Shaping a minibinder against a plant X8 domain

The surface this binder covers belongs to an X8 domain-containing protein from the plant order Lamiales. It is made mostly of short strands and the loops around them, where isoleucine, valine, proline and tyrosine side chains lie among polar groups and exposed backbone.

The target sequence is: MNKTNVSLFLVFCLFGTVYGYETKFEPNGHKQTVNWCISQANAPQDKLQAFIDYGCGVVDCSAIQLGGRCYDPNTVEGHASYVLDLVYKKQNSCNTDIGIITTVDPSYEGCDYP

The starting binder, 71 residues long, is: DKEYNVIFILEPPEGSPPPSPPKAYKITVKAASFEEAEKIGIEEAKKQFNVDEVEVIPDEETGRHDMIIKQ

Computed backbone of the complex, before any changes:
Amino acid sequence: MNKTNVSLFLVFCLFGTVYGYETKFEPNGHKQTVNWCISQANAPQDKLQAFIDYGCGVVDCSAIQLGGRCYDPNTVEGHASYVLDLVYKKQNSCNTDIGIITTVDPSYEGCDYP
Amino acid sequence: DKEYNVIFILEPPEGSPPPSPPKAYKITVKAASFEEAEKIGIEEAKKQFNVDEVEVIPDEETGRHDMIIKQ
């Protein structure tokens, strides 16, 4: 915890340099995909529930459980939707039988999709 | 003709109490091409959700359209 002044400032700049591997945004030649996998509202309820059961074995489902940020609205479709996106971000796989990849941000107050 | 899945994003009706997240809704359409299926699906969605227009937003990076229904 100690700081020391301007050296701390230089260390920040060096960290920025290490991060410079990414970098340059190019408007038209650069791929920017901001995608989510979300459930189909009219998908069969049994398939949505089955995906929740599967997905909660491979991702952390605490957000869709009682008291979690994404519990409300308390619907199988909504809970499956969040779990679909967690699995999508962890495994790069979206189950298109019950889900869809979209660029429309599905997040709402209190529930940010990753 | 093939079957195509046309996907819409349903925004919650105006005045909905929070939390009211948007929802994806699938309409399966038989058509000769995806472009034809989109046109058919848009007309079907207008009838089903009783709206005059469906907002179509092109995504240049993927070449797909996001189709939004504002209720």

At the start, the binder's second strand lies against target Ile38 and Gln40 to Asn42. Its first and fourth strands meet target Ile100, Thr103 and Val104, and a proline-rich loop covers target Asp72, Pro73, Pro106 and Tyr108. All structures and outcomes here come from computation, not from laboratory measurement. Each trial changes the best design so far and is compared with it.

Trial 1 makes K23N in the second strand, and the change is predicted to diminish binding. Binder Lys23 rests against target Ala41, and the shorter asparagine may be unable to replace its long hydrocarbon stem. The variant cannot be placed reliably on the target, so its contacts are unknown.

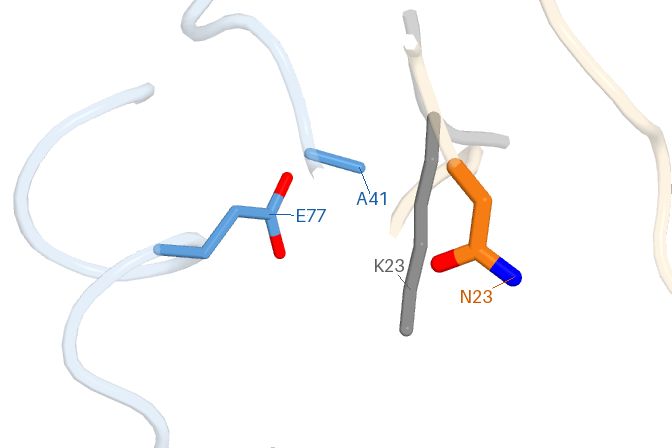
K23N is overlaid on the earlier pose near target Ala41 and Glu77, with the old side chain gray, the new one orange and target residues blue. These views use one predicted model apiece and draw its polar contacts as dashes; the text counts only contacts that most of the models share.

Trial 2, I68L in the fourth strand, leaves predicted binding about the same. Leucine loses the isoleucine's contact with target Val104, while binder Lys23 gains a salt bridge to target Glu77. The two effects may cancel, or both may be small. Like other neutral or harmful changes, this one is not carried forward.

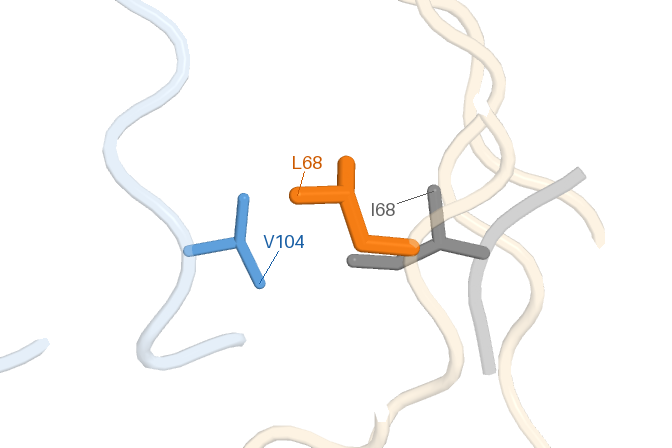
I68L is shown beside target Val104.

Trial 3 combines I7M/P21I and gives a comparable predicted binder. In the first strand, Met7 keeps the contact with target Ile100 and also reaches Gln40. In the loop, Ile21 covers target Pro73 and Tyr108 as proline does, while binder Pro19 leaves target Asp72. These nonpolar replacements seem to do much the same job as the originals.

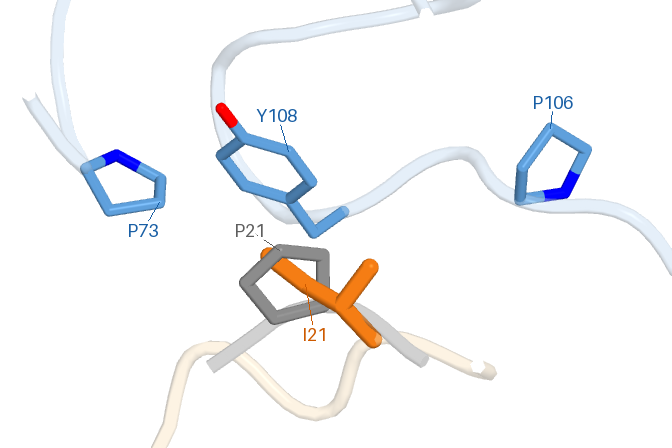
P21I is shown with target Pro73, Pro106 and Tyr108.

In trial 4, I9M/D66N makes little difference to predicted binding. The binder shifts, and its first-strand residue 9 trades target Val104 for Ile38. In the fourth strand, Asn66 retains the aspartate's hydrogen bond to target Thr103 and contact with Val104, so these interactions apparently need no negative charge.

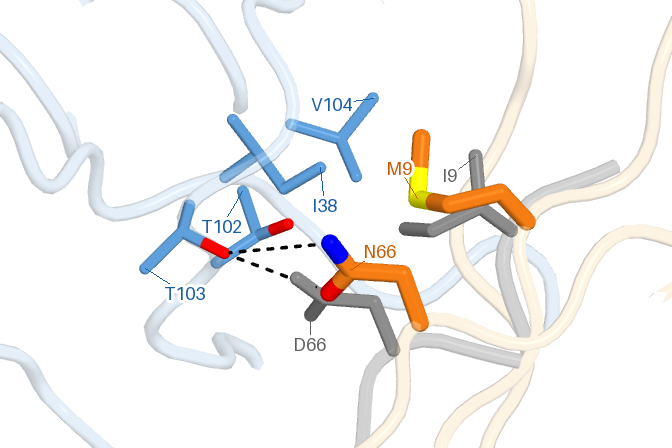
I9M/D66N is shown with target Ile38, Thr102, Thr103 and Val104.

Trial 5 puts R64L in the fourth strand, and predicted binding holds level. Arginine has no lasting partner there, whereas leucine touches target Ile101. The binder also repositions, and its Lys23 pairs with target Glu77. Added contacts do not necessarily make a better design.

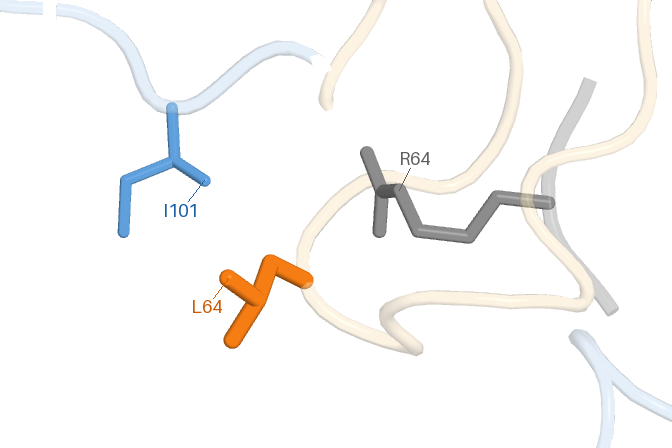
R64L is shown near target Ile101, with the old binder overlaid on the new pose.

With P19T/E61D, trial 6 is neither a better nor a poorer predicted binder. Binder Thr19 keeps target Tyr108 but gives up the proline's contacts with Asp72 and Pro73. In possible compensation, binder Pro18 gains a backbone hydrogen bond with target Glu109, and binder Lys23 bridges to target Glu77. The binder's loop residue 61 makes no persistent contact in either form.

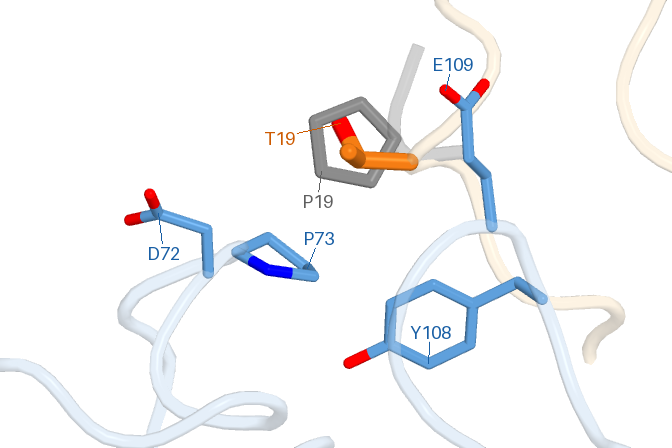
P19T is shown with target Asp72, Pro73, Tyr108 and Glu109.

Trial 7, K26P in the second strand, has no clear effect on predicted binding. Hydrogen bonds to target Gln40 and Asn42 disappear, but proline still lies against Gln40 and adds target Ile100. Nonpolar packing may make up for the lost bonds.

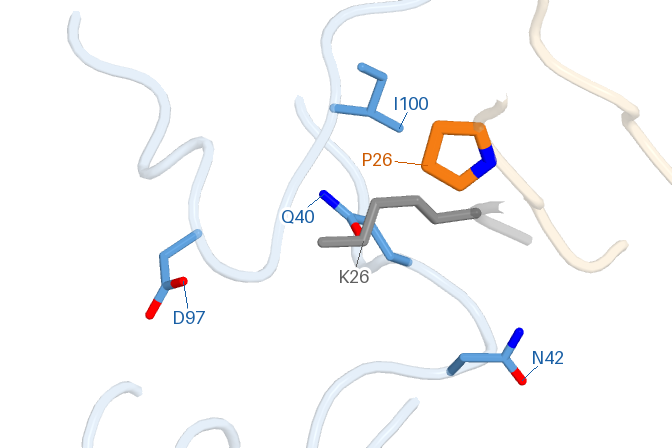
K26P is shown with target Gln40, Asn42, Asp97 and Ile100.

Trial 8 makes I9L, and predicted binding is essentially unchanged. Leucine meets target Val104 just as isoleucine does, which fits their similar size and chemistry. A new contact between binder Asp59 and target Thr103 brings no evident benefit.

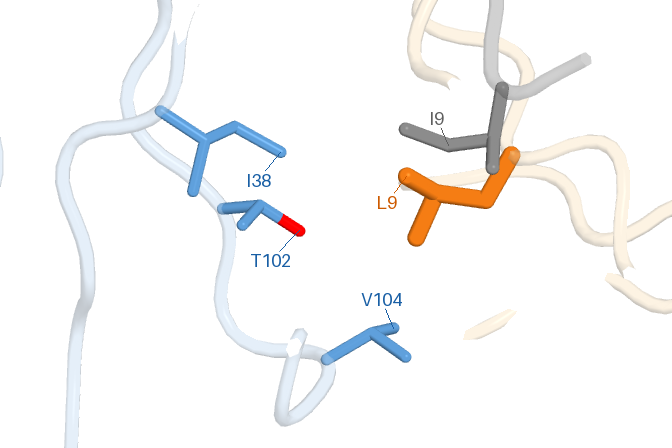
I9L is shown with target Ile38, Thr102 and Val104.

Trial 9 makes P21Y in the loop, and the change is predicted to boost binding. Tyrosine preserves the proline's contacts with target Pro73 and Tyr108 and adds a hydrogen bond to target Glu77. It probably suits this site because its ring covers the nonpolar patch while its hydroxyl reaches the carboxylate, something the isoleucine of trial 3 cannot do. This variant becomes the best design so far.

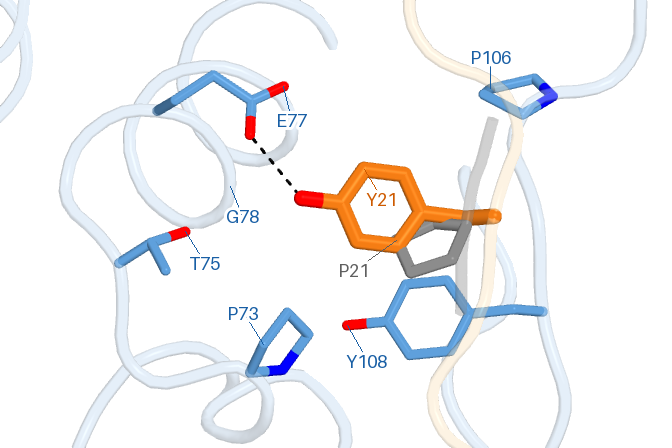
P21Y is shown with target residues including Pro73, Glu77 and Tyr108.

Trial 10, A24N in the second strand, gives a far poorer predicted binder. Binder Ala24 sits against target Ile38, and its backbone hydrogen-bonds to that of target Ala41. The variant has no reliable modelled placement, but a larger, polar side chain plausibly fits badly where the chains run so close over a nonpolar surface.

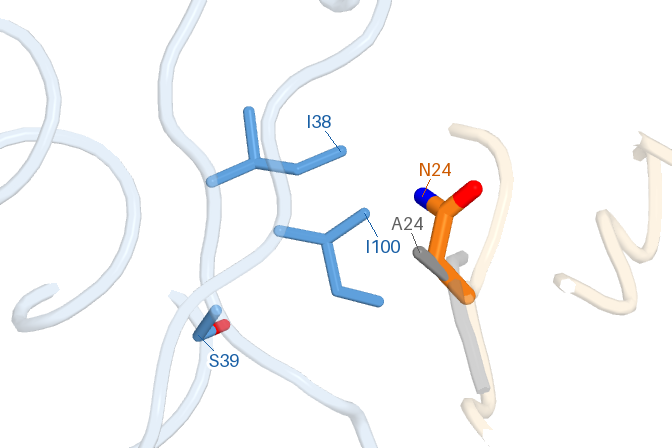
A24N is shown with target Ile38, Ser39 and Ile100.

In trial 11, I7W is predicted to diminish binding sharply. Tryptophan keeps target Ile100 and extends to Gln40, but binder Lys26 loses its packing against Gln40 and its hydrogen bond to the backbone of target Thr96. Binder Tyr25 also loses target Ala41. The bulky ring may crowd the second strand, and new contacts from binder Asp59 and Asp66 around target Thr102 and Thr103 do not make up the loss.

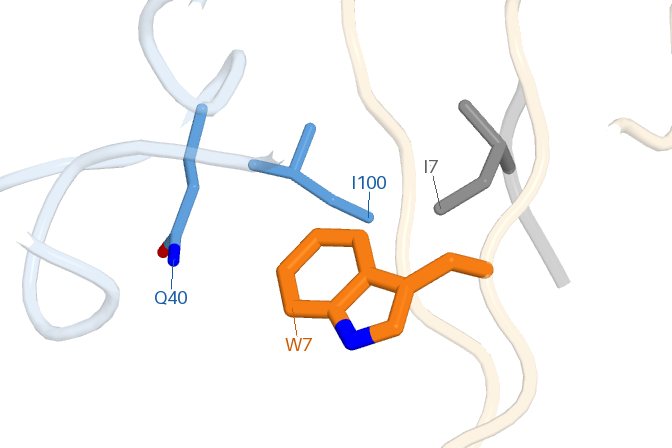
I7W is shown with target Gln40 and Ile100.

Trial 12 pairs Y25L/I68F and yields a poorer predicted binder. The binder shifts, and its Leu25 touches only target Asn42, where tyrosine also covers Ala41. Binder residue 68 only grazes target Val104 before and after. Loss of the tyrosine ring is a possible cause, but the two changes cannot be separated.

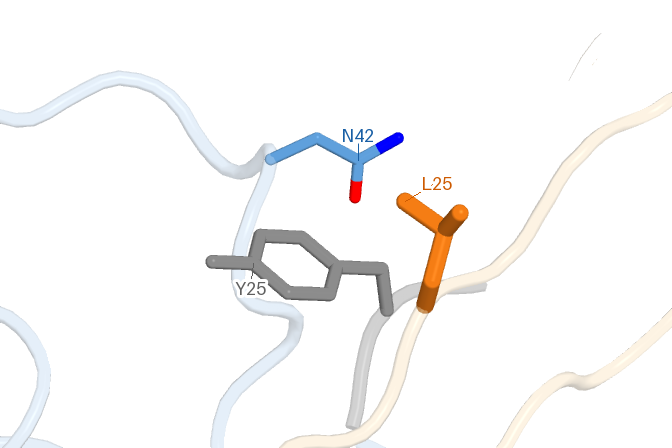
Y25L is shown near target Asn42, with the old binder overlaid on the new pose.

Trial 13, Y21L, is predicted to diminish binding. Leucine still covers target Pro73 and Tyr108 but cannot hydrogen-bond to target Glu77. This supports the inference that tyrosine's advantage lies at least partly in its polar tip.

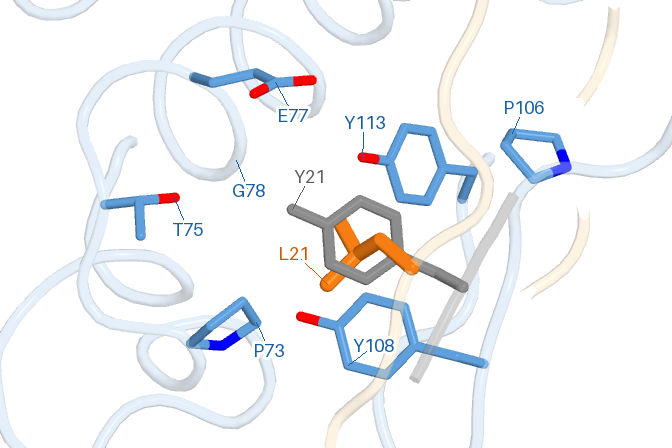
Y21L is shown with target residues including Pro73, Glu77 and Tyr108.

Trial 14 makes S20L/A24L, and the result is a poorer predicted binder. In the loop, Leu20 loses the serine's faint contact with target Tyr108. Binder Leu24 keeps target Ile38 and the backbone bond to Ala41, and adds Ile100 and Thr102. However, the binder shifts and its Tyr21 lets go of target Glu77, which pairs with binder Lys23 instead. Bulk at position 24 may be responsible, consistent with trial 10, though S20L could contribute.

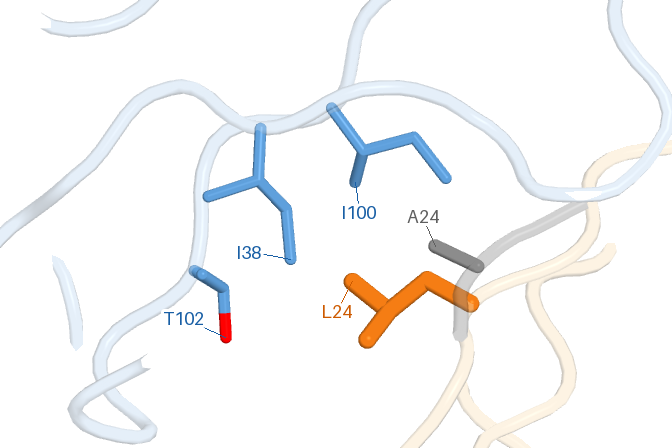
A24L is shown with target Ile38, Ile100 and Thr102, with the old binder overlaid on the new pose.

In trial 15, P19T/D66E is predicted to boost binding greatly. In the P21Y design, binder Asp66 has no stable partner. Glutamate, one methylene longer, lies against target Thr102 and Thr103 and hydrogen-bonds to both, as well as to the Thr103 backbone. Binder Thr19 again keeps only target Tyr108, binder Pro18 bonds to the backbone of target Glu109, and binder Lys23 bridges to target Glu77. Meanwhile binder Tyr21 loses its bond to Glu77, and binder Tyr25 leaves target Asn42.

A similar loop rearrangement is neutral in trial 6, which points toward glutamate's reach as the explanation. That trial lacks Tyr21, however, and neither change is tested alone, so the credit belongs to the pair. Both are carried forward.

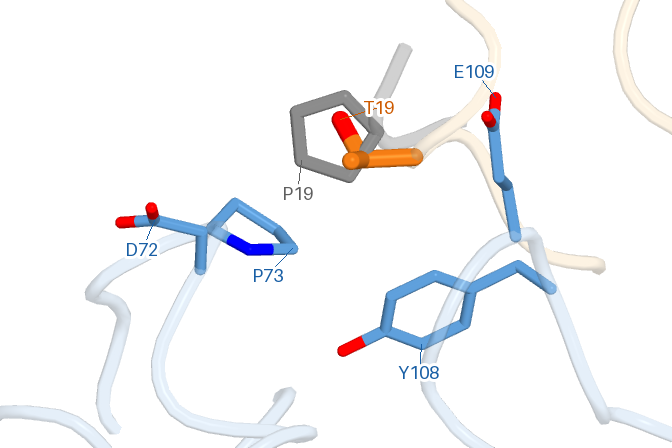
P19T is shown with target Asp72, Pro73, Tyr108 and Glu109.

Trial 16, Y21R, leaves predicted binding about where it is. Arginine keeps target Tyr108, loses Pro73 and takes over the salt bridge to target Glu77 from binder Lys23, while binder Ile9 gains target Thr102. Exchanging one partner of Glu77 for another probably adds little, and tyrosine stays.

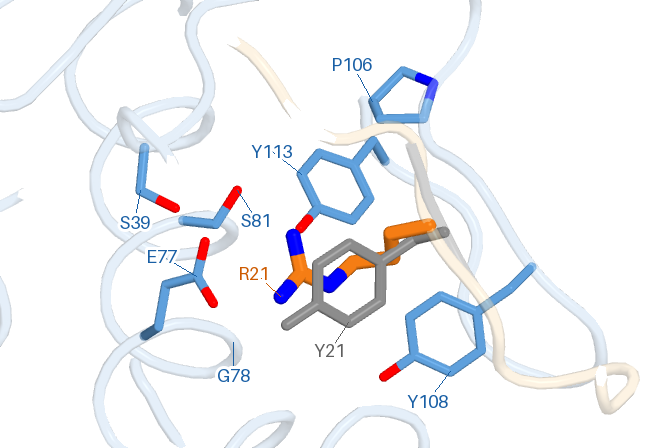
Y21R is shown with target residues including Glu77, Pro106 and Tyr108.

The best design overall comes from trial 15. It carries P19T/P21Y/D66E and is a far better predicted binder than the start, with a confidently modelled interface.

Its sequence is: DKEYNVIFILEPPEGSPPTSYPKAYKITVKAASFEEAEKIGIEEAKKQFNVDEVEVIPDEETGRHEMIIKQ

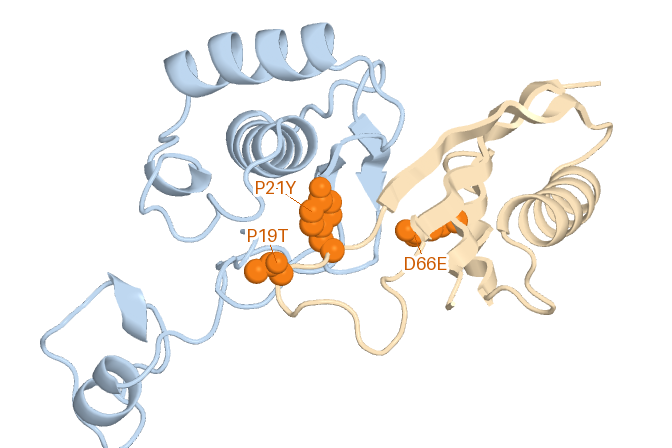
The whole final complex is shown with the target pale blue, the binder pale orange and the P19T/P21Y/D66E side chains as orange spheres.

Against this target, the predictions favor a second strand held close to target Ile38 and Ala41, with lysine at binder position 23, a small alanine at 24 and probably tyrosine at 25. Medium-sized nonpolar side chains at binder positions 7, 9 and 68 cover target Ile100 and Val104 and tolerate conservative changes. Binder position 21 does best with a long side chain that lies on target Tyr108 and has a polar end able to reach Glu77, as tyrosine and arginine do. Glutamate at binder position 66, bonding to target Thr102 and Thr103, is favored together with threonine at 19.

The predictions disfavor tryptophan at binder position 7, asparagine at 23 or 24, and leucine in place of tyrosine at 21, along with the pairs S20L/A24L and Y25L/I68F. A side chain that touches more of the target is not enough on its own, so each change should also be judged by what happens to its neighbors' contacts.